Interviewer: The target is UPF0346 protein SSU05_1322 from Streptococcus suis, and the binder is a nanobody.

Target sequence: MRRSFYSWLMTQRNPKSNEPVAILADYAFDESDFPKQSDNFDEVSRFLEESASFAFSMSDFDAIWEDYLGH

Starting nanobody: QVQLVESGGGLVQAGGSLRLSCAASGRTEVVVVMGWFRQAPGKEREIVGAINTKDGSTYYADSVRGRVTISRDYAQNTVYLQMNSLKPEDTAVYYCAAALYWTRRSVSNAEKYYYWGQGTQVTVSS

Here is the predicted structure of the unmutated complex.
């Protein structure tokens, strides 16, 4: 059973870090509409594209997702 | 990692204008938001306005709408706050701040800004 991306992402919170995963975690923590039950890459990816501007790239997001899958 | 230095503060008469500058240095590529906040004595820091460094969108607080403009130079390492029709109520220390993502909810929330300048005093006399 795989946990949701959000549940894993909350273990990655690191205030004041400028690493992509930490930035994404900080954003998601305060985003009430974040799809917190999702384990679907396309669903989360589309939500992010519609809701926020980040400096990190799609390849950075791909790496974050791969880390999630390996846990 | 990102350093911000404000300049351009000073004493100005009511009805006057002033332009503040914020020079950014360091790892500026991680910055998505450049914002201006102000803090009057005994009050909490409040948003004045912000610019999205990715698409140039701006946000202005209602208290200053129509009187301020935020712009960025061609190189996008310096942002400006042009303030017009200044009032004594605008007297405050003005801070430049930077955030690493832009949302409707985060732009006005000082707690979401990772980097801060030391501030520049603006004093508006009657």
């Amino acid at each position: 059973m795989r946990r949701s991306f959000y549940s894993w992402l909350m273990t990655q919170r690191n205030p004041k870090s400028n690493e992509p995963v930490a930035i994404l975690a900080d954003y998601a923590f305060d985003e009430s509409d974040f799809p917190k039950q999702s384990d679907n890459f396309d669903e989360v990816s589309r939500f992010l594209e519609e809701s926020a501007s980040f400096a990190f790239s799609m390849s950075d997001f791909d790496a974050i997702w791969e880390d999630y899958l390996g846990h | 990692q990102v350093q911000l230095v404000e300049s351009g503060g000073g004493l100005v008469q009511a009805g006057g204008s002033l332009r503040l500058s914020c020079a950014a240095s360091g790892r500026t590529e991680v910055v998505v938001v450049m914002g201006w906040f102000r803090q009057a004595p005994g009050k909490e820091r409040e948003i004045v306005g912000a610019i999205n460094t990715k698409d140039g969108s701006t946000y202005y607080a209602d208290s200053v709408r129509g009187r301020v403009t935020i712009s960025r130079d061609y190189a996008q390492n310096t942002v400006y706050l042009q303030m017009n029709s200044l009032k004594p109520e605008d007297t405050a220390v003005y801070y430049c701040a930077a955030a690493l993502y832009w949302t409707r909810r985060s732009v006005s929330n000082a707690e979401k800004y990772y980097y801060w300048g030391q501030g520049t005093q603006v004093t508006v006399s009657s």

Where do they meet?

Designer: With each chain numbered sequentially, the target's site includes acidic Asp26, Asp30, Glu31 and Asp33, hydrophobic surface from Ile23 and Tyr27, and loop residues Asn18 and Ala52 through Ala55. The nanobody approaches mainly with its CDR3 loop. All structures and outcomes here come from computer prediction, with nothing measured in an assay.

Interviewer: The nanobody's Val30, in CDR1, grazes target Asn18 and Ala55, while Ser57, in CDR2, has no lasting contact. Does Val30Ile with Ser57Arg impair binding?

Designer: No, predicted binding is left intact, and the starting design remains our baseline. Ile30 rests against target Asn18 and Arg57 hydrogen-bonds to target Ser53, but these contacts bring no net gain.

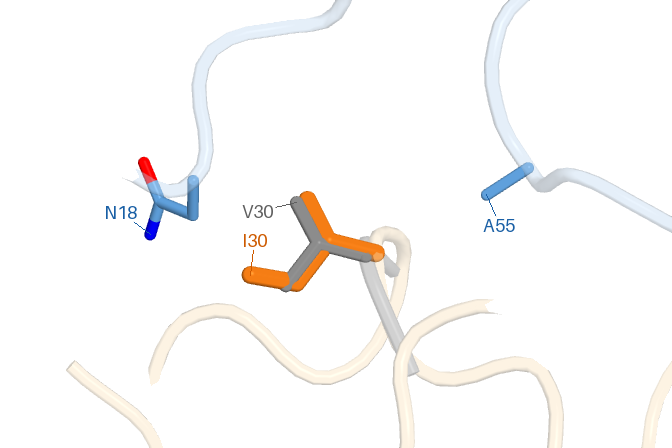
Val30Ile is shown near target Asn18 and Ala55, with the old side chain gray, the new one orange and target residues blue. Dashes in these pictures mark polar contacts in a single prediction; the text counts only contacts that most of the models share.

Interviewer: Leu100, in CDR3, lies against target Asn18 and Ile23. In what direction, if any, would Leu100Tyr move binding?

Designer: Upward, by prediction, so the swap joins the baseline. Tyr100 keeps the same partners, though binder Val32 loses touch with target Ser53. A broad ring with a polar tip may suit this partly greasy, partly polar patch.

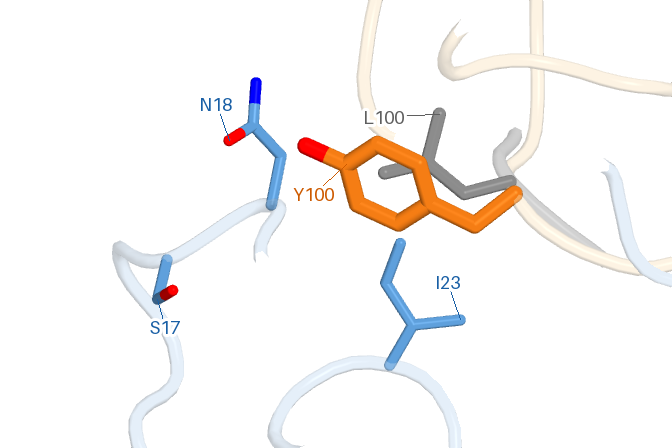
Leu100Tyr is shown with target Ser17, Asn18 and Ile23.

Interviewer: CDR1's Val32 touches target Phe54 and Ala55, CDR2's Asp55 has no regular partner, and CDR3's Thr103 meets target Tyr27 and Ala52. Is the Val32Ala, Asp55Asn, Thr103Ser variant a stronger binder?

Designer: Yes, it is predicted to be stronger and becomes the baseline. Ala32 keeps valine's partners, Ser103 keeps only target Tyr27, and Asn55 stays free. Binder Tyr101 now presses against target Asp26, and binder Arg105 hydrogen-bonds to target Ser32. Smaller side chains may let the loops settle closer, but no single swap can take the credit.

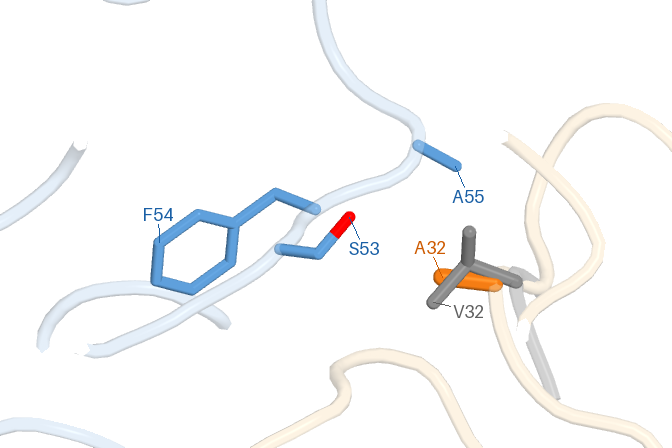
Val32Ala is shown with target Ser53, Phe54 and Ala55.

Interviewer: In CDR2, Asn52 hydrogen-bonds to target Ser53 and Lys54 leans on target Ala55. CDR3's Trp102 pairs its backbone with that of Ser53. Do Asn52Thr, Lys54Leu and Trp102Ile impair binding?

Designer: Yes, predicted binding is severely impaired, so the baseline stands. The variant cannot be placed reliably on the target. Branching near the backbone in threonine and isoleucine might disturb the hydrogen bonds to Ser53, though the cause is unresolved.

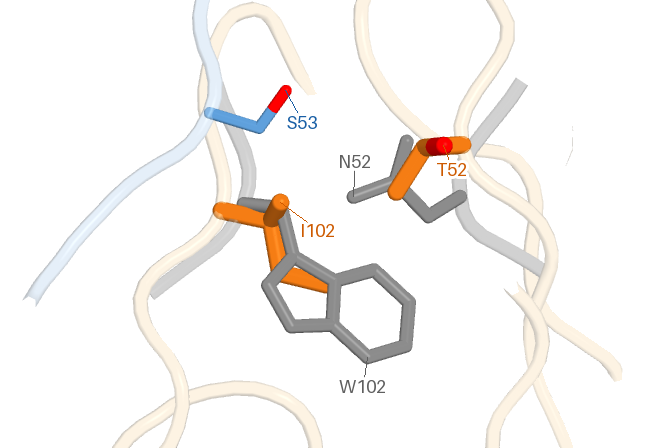
Trp102Ile and Asn52Thr are shown with target Ser53.

Interviewer: In CDR3, Arg104 forms a salt bridge with target Asp33, as Lys112 does with target Asp26 and Asp30. Which way, if any, would Arg104Thr with Lys112Tyr move binding?

Designer: Sharply downward in the prediction, and neither is kept. No trustworthy bound arrangement emerges. Both swaps remove positive charge facing an acidic surface, which is a plausible shared cause.

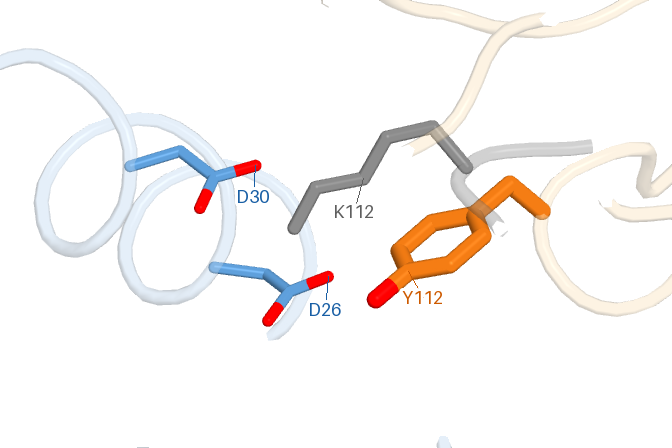
Lys112Tyr is shown with target Asp26 and Asp30.

Interviewer: Along CDR3, Trp102 bonds to the backbone of target Ser53, Ser103 touches target Tyr27, and Arg105 engages target Glu31, Ser32 and Asp33. Is the Trp102Gln, Ser103Ile, Arg105Tyr variant stronger?

Designer: No, it is predicted to be far weaker and is set aside. Its position on the target is uncertain. Tyrosine cannot replace arginine's salt bridges, and isoleucine may crowd Tyr27, but losing the tryptophan could matter too.

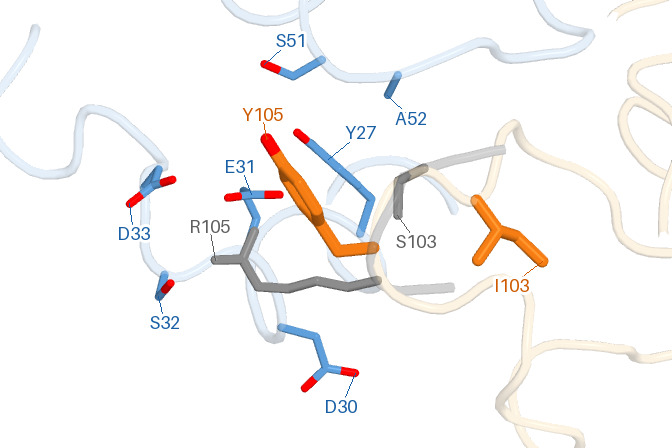
Arg105Tyr and Ser103Ile are shown on the earlier design's pose, near target Tyr27, Glu31, Ser32 and Asp33.

Interviewer: The binder's Ala32 sits against target Phe54 and Ala55, and its Ser103 against target Tyr27. Do Ala32Val and Ser103Thr impair binding?

Designer: Yes, modelled binding falls, so the smaller residues stay. Val32 touches only target Phe54, Thr103 regains target Ala52, and binder Tyr101 loses its packing against target Asp26. Since Asn55 is still present, the earlier gain probably owes something to Ala32, Ser103 or both.

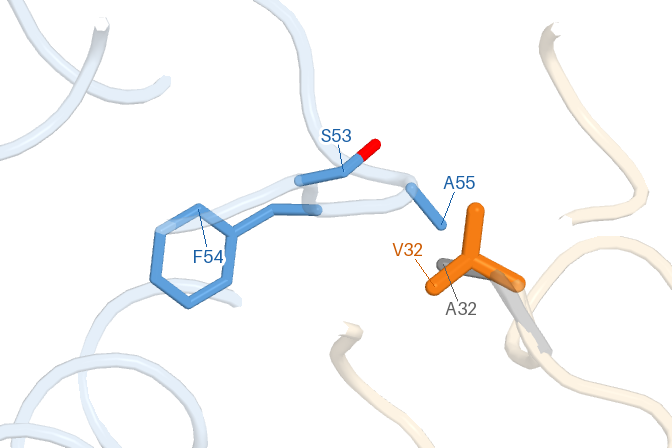
Ala32Val is shown with target Ser53, Phe54 and Ala55.

Interviewer: Staying with that alanine beside target Phe54 and Ala55, in what direction, if any, would Ala32Pro move binding?

Designer: Steeply downward, as computed, and alanine remains. Pro32 reaches target Ala55 but loses Phe54. Proline also restricts the backbone and lacks an amide hydrogen, so it may distort CDR1 despite being compact.

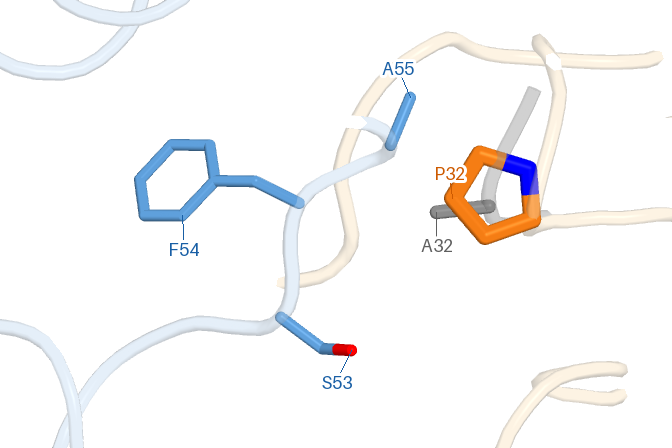
Ala32Pro is shown with target Ser53, Phe54 and Ala55.

Interviewer: Binder Val30 only brushes target Asn18 and Ala55, and CDR3's Glu111 has no stable contact. Does Val30Ile with Glu111Ser make a stronger binder?

Designer: Yes, stronger by prediction, and both enter the baseline. Ile30 still only brushes those residues and Ser111 has no partner, so contacts don't explain it. Removing a negative charge near an acidic target might help, but this step doesn't isolate that.

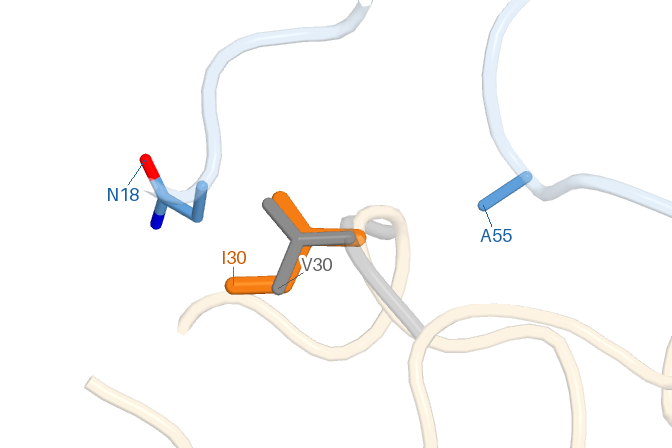
Val30Ile is shown with target Asn18 and Ala55.

Interviewer: Binder Ser103 adjoins target Tyr27, while Arg105 bridges to target Glu31 and Asp33 and hydrogen-bonds to Ser32. Do Ser103Leu and Arg105Lys impair binding?

Designer: Yes, the predicted loss is large, and both are dropped. No dependable complex appears, even though the charge is preserved. Leucine may be too bulky, or lysine may fail to reproduce the spread of hydrogen bonds from arginine's flat tip.

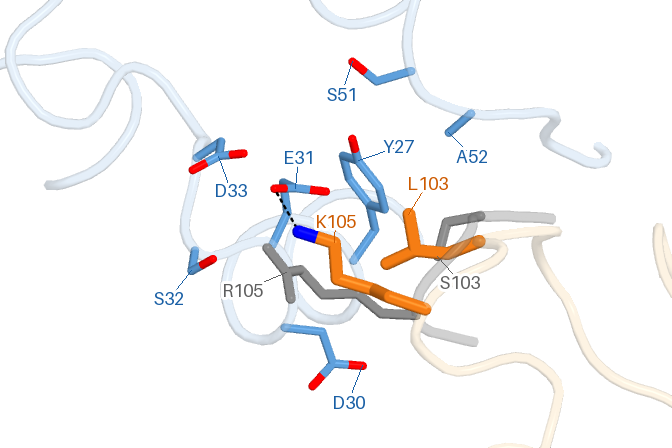
Arg105Lys and Ser103Leu are shown near target Tyr27, Glu31, Ser32 and Asp33.

Interviewer: Binder Tyr100 covers target Asn18 and Ile23. Which way, if any, would Tyr100Arg shift binding?

Designer: Downward in the model, so tyrosine stays. Arg100 keeps target Ile23, hydrogen-bonds to Asn18 and the Ser17 backbone, and forms a salt bridge with Asp26. However, binder Tyr101 loses its hydrogen bond to that aspartate, and binder Ala32 and Arg105 lose some packing. The arginine may be competing for a partner that is already well served.

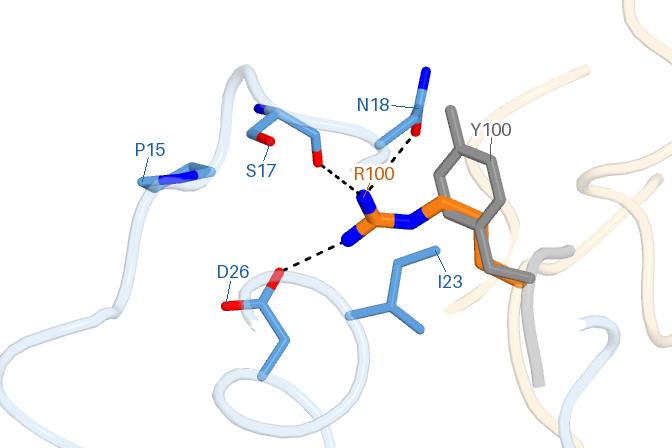
Tyr100Arg is shown near target Ser17, Asn18, Ile23 and Asp26.

Interviewer: CDR3's Tyr101 hydrogen-bonds to target Asp26 and nestles against target Tyr27 and Phe54. Binder Arg105 and Lys112 pair with the acidic patch. Is the Tyr101Leu, Arg105Lys, Lys112Arg variant stronger?

Designer: No, it is expected to bind far more weakly, and the baseline holds. It has no convincing placement. The charges survive, so the lost ring and hydroxyl, or the altered shapes of the basic side chains, are likelier causes.

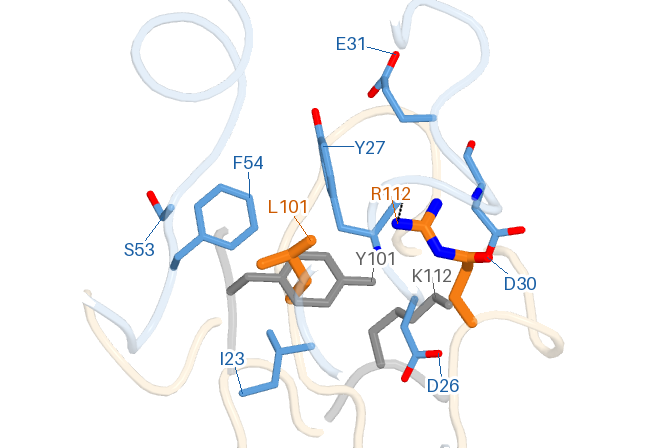
Tyr101Leu and Lys112Arg are shown near target Asp26, Tyr27, Asp30 and Phe54.

Interviewer: Binder Tyr100 meets target Asn18 and Ile23, and Arg105 spans target Glu31 through Asp33. Do Tyr100Lys and Arg105Gly impair binding?

Designer: Yes, heavily, according to the prediction, so neither carries forward. Lys100 retains only target Ile23, and Gly105 holds nothing. Binder Ala32 and Lys54 let go of target Ala55, and the framework's Gln1 loses a hydrogen bond to target Asn18. Losing arginine's network probably contributes, though the swaps aren't separated.

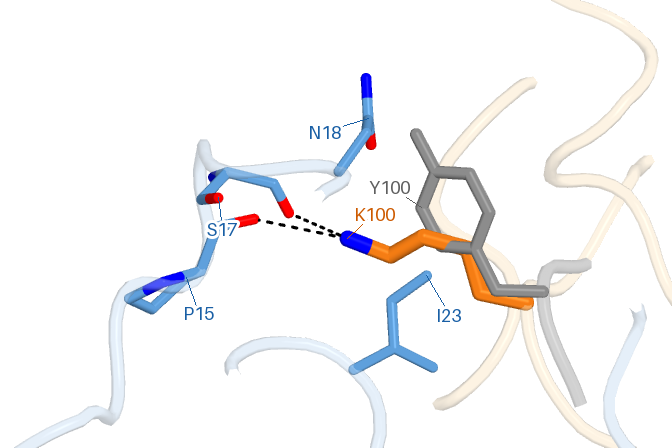
Tyr100Lys is shown with target Pro15, Ser17, Asn18 and Ile23.

Interviewer: CDR1's Val33 has no consistent contact with the target. In what direction, if any, would Val33Ala move binding?

Designer: Predicted binding stays about level, and the baseline keeps valine. Ala33 doesn't engage the target either, which probably explains why the trimming is tolerated.

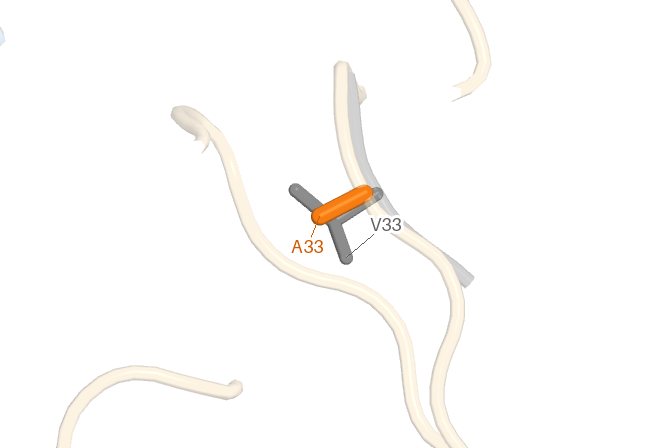
Val33Ala is shown, with no target residue close enough to draw.

Interviewer: Binder Ile30 skims target Asn18 and Ala55, Asn52 bonds to target Ser53, and Tyr100 rests on target Asn18 and Ile23. Is the Ile30Glu, Asn52Leu, Tyr100Pro variant stronger?

Designer: No, it is modelled as weaker and isn't adopted. Glu30 touches target Asn18, Leu52 hardly reaches target Ser53, and Pro100 keeps target Ile23 while gaining a backbone hydrogen bond with Ala55. Other contacts come and go. The gains may not repay the loss of the asparagine's hydrogen bond and the tyrosine's ring.

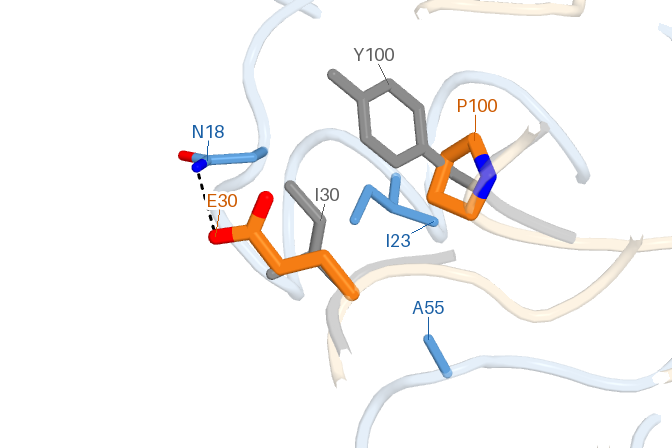
Tyr100Pro and Ile30Glu are shown with target Asn18, Ile23 and Ala55.

Interviewer: Binder Lys54 touches target Ala55, Tyr101 sits among target Asp26, Tyr27 and Phe54, and Lys112 bridges target Asp26 and Asp30. Do Lys54Met, Tyr101Ile and Lys112His impair binding?

Designer: Yes, computed binding drops greatly, leaving the baseline unchanged. There is no reliable structure to inspect. Isoleucine lacks a hydroxyl and histidine is mostly neutral, so the hold on target Asp26 may suffer.

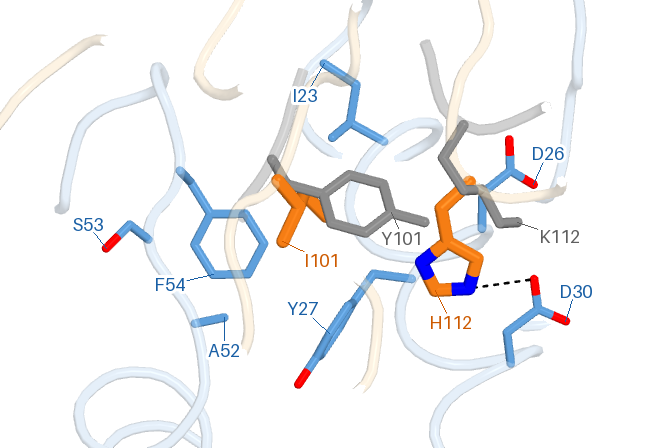
Tyr101Ile and Lys112His are shown near target Asp26, Tyr27, Asp30 and Phe54.

Interviewer: Take binder Tyr101 alone, hydrogen-bonded to target Asp26 and lying against Tyr27 and Phe54. Which way, if any, would Tyr101Trp move binding?

Designer: Far downward, by prediction, so tyrosine is retained. Trp101 touches the same residues but loses the hydrogen bond. Binder Lys112 also loses its salt bridge to target Asp26, and Ser103 parts from target Tyr27. This spot seems to need tyrosine's size and hydroxyl, with the larger ring perhaps displacing its neighbours.

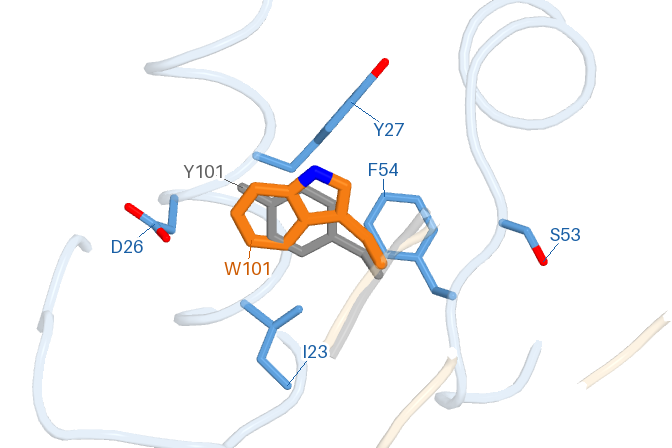
Tyr101Trp is shown near target Asp26, Tyr27 and Phe54.

Interviewer: Back at binder Tyr100, against target Asn18 and Ile23, is the Tyr100Ser variant stronger?

Designer: No, its predicted binding is weaker, and the baseline stands. Ser100 keeps target Ile23 and gains a backbone hydrogen bond with Ala55, but loses Asn18. Despite extra packing elsewhere, a small hydroxyl-bearing residue apparently cannot replace the ring.

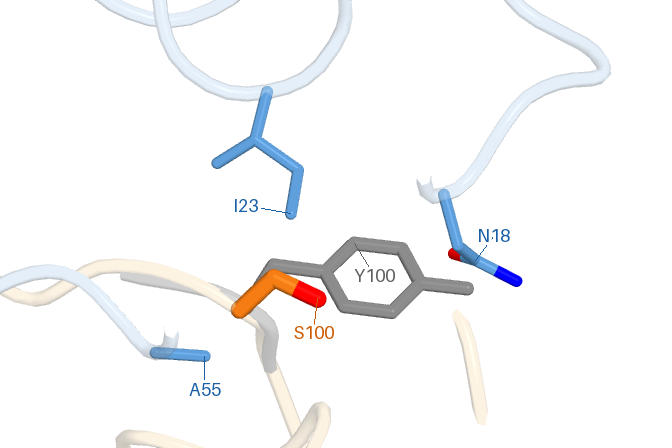
Tyr100Ser is shown with target Asn18, Ile23 and Ala55.

Interviewer: Which design comes out best overall?

Designer: The one carrying Val30Ile, Val32Ala, Asp55Asn, Leu100Tyr, Thr103Ser and Glu111Ser. It is predicted to bind far better than the start, with a confidently modelled interface.

Final sequence: QVQLVESGGGLVQAGGSLRLSCAASGRTEIVAVMGWFRQAPGKEREIVGAINTKNGSTYYADSVRGRVTISRDYAQNTVYLQMNSLKPEDTAVYYCAAAYYWSRRSVSNASKYYYWGQGTQVTVSS

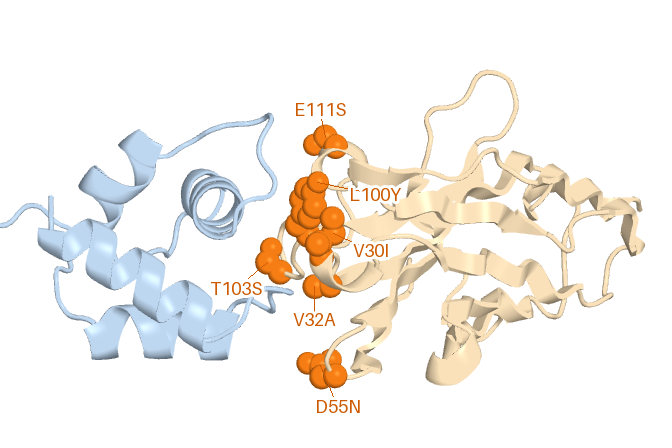
The whole final complex is shown with the target pale blue, the binder pale orange and side chains that differ from the start as orange spheres.

Interviewer: What does this target want from a binder?

Designer: The predictions favor an interface carried by CDR3. The clearest preferences, backed by single swaps, are Tyr100 against target Asn18 and Ile23, and Tyr101 bonding to target Asp26 beside Tyr27 and Phe54.

They also favor basic residues facing the acids: Arg105 at target Glu31 and Asp33, Lys112 at target Asp26 and Asp30, and possibly Arg104. Small side chains appear to suit binder positions 32 and 103, and the hydrogen bonds from Asn52 and the Trp102 backbone to target Ser53 look worth keeping. These preferences rest mostly on combined swaps and are less certain.

The predictions argue against proline at binder position 32, tryptophan at 101, and probably bulk at 103 or stripping CDR3 of positive charge. They favor preserving the existing hydrogen bonds and salt bridges over adding contacts that displace them.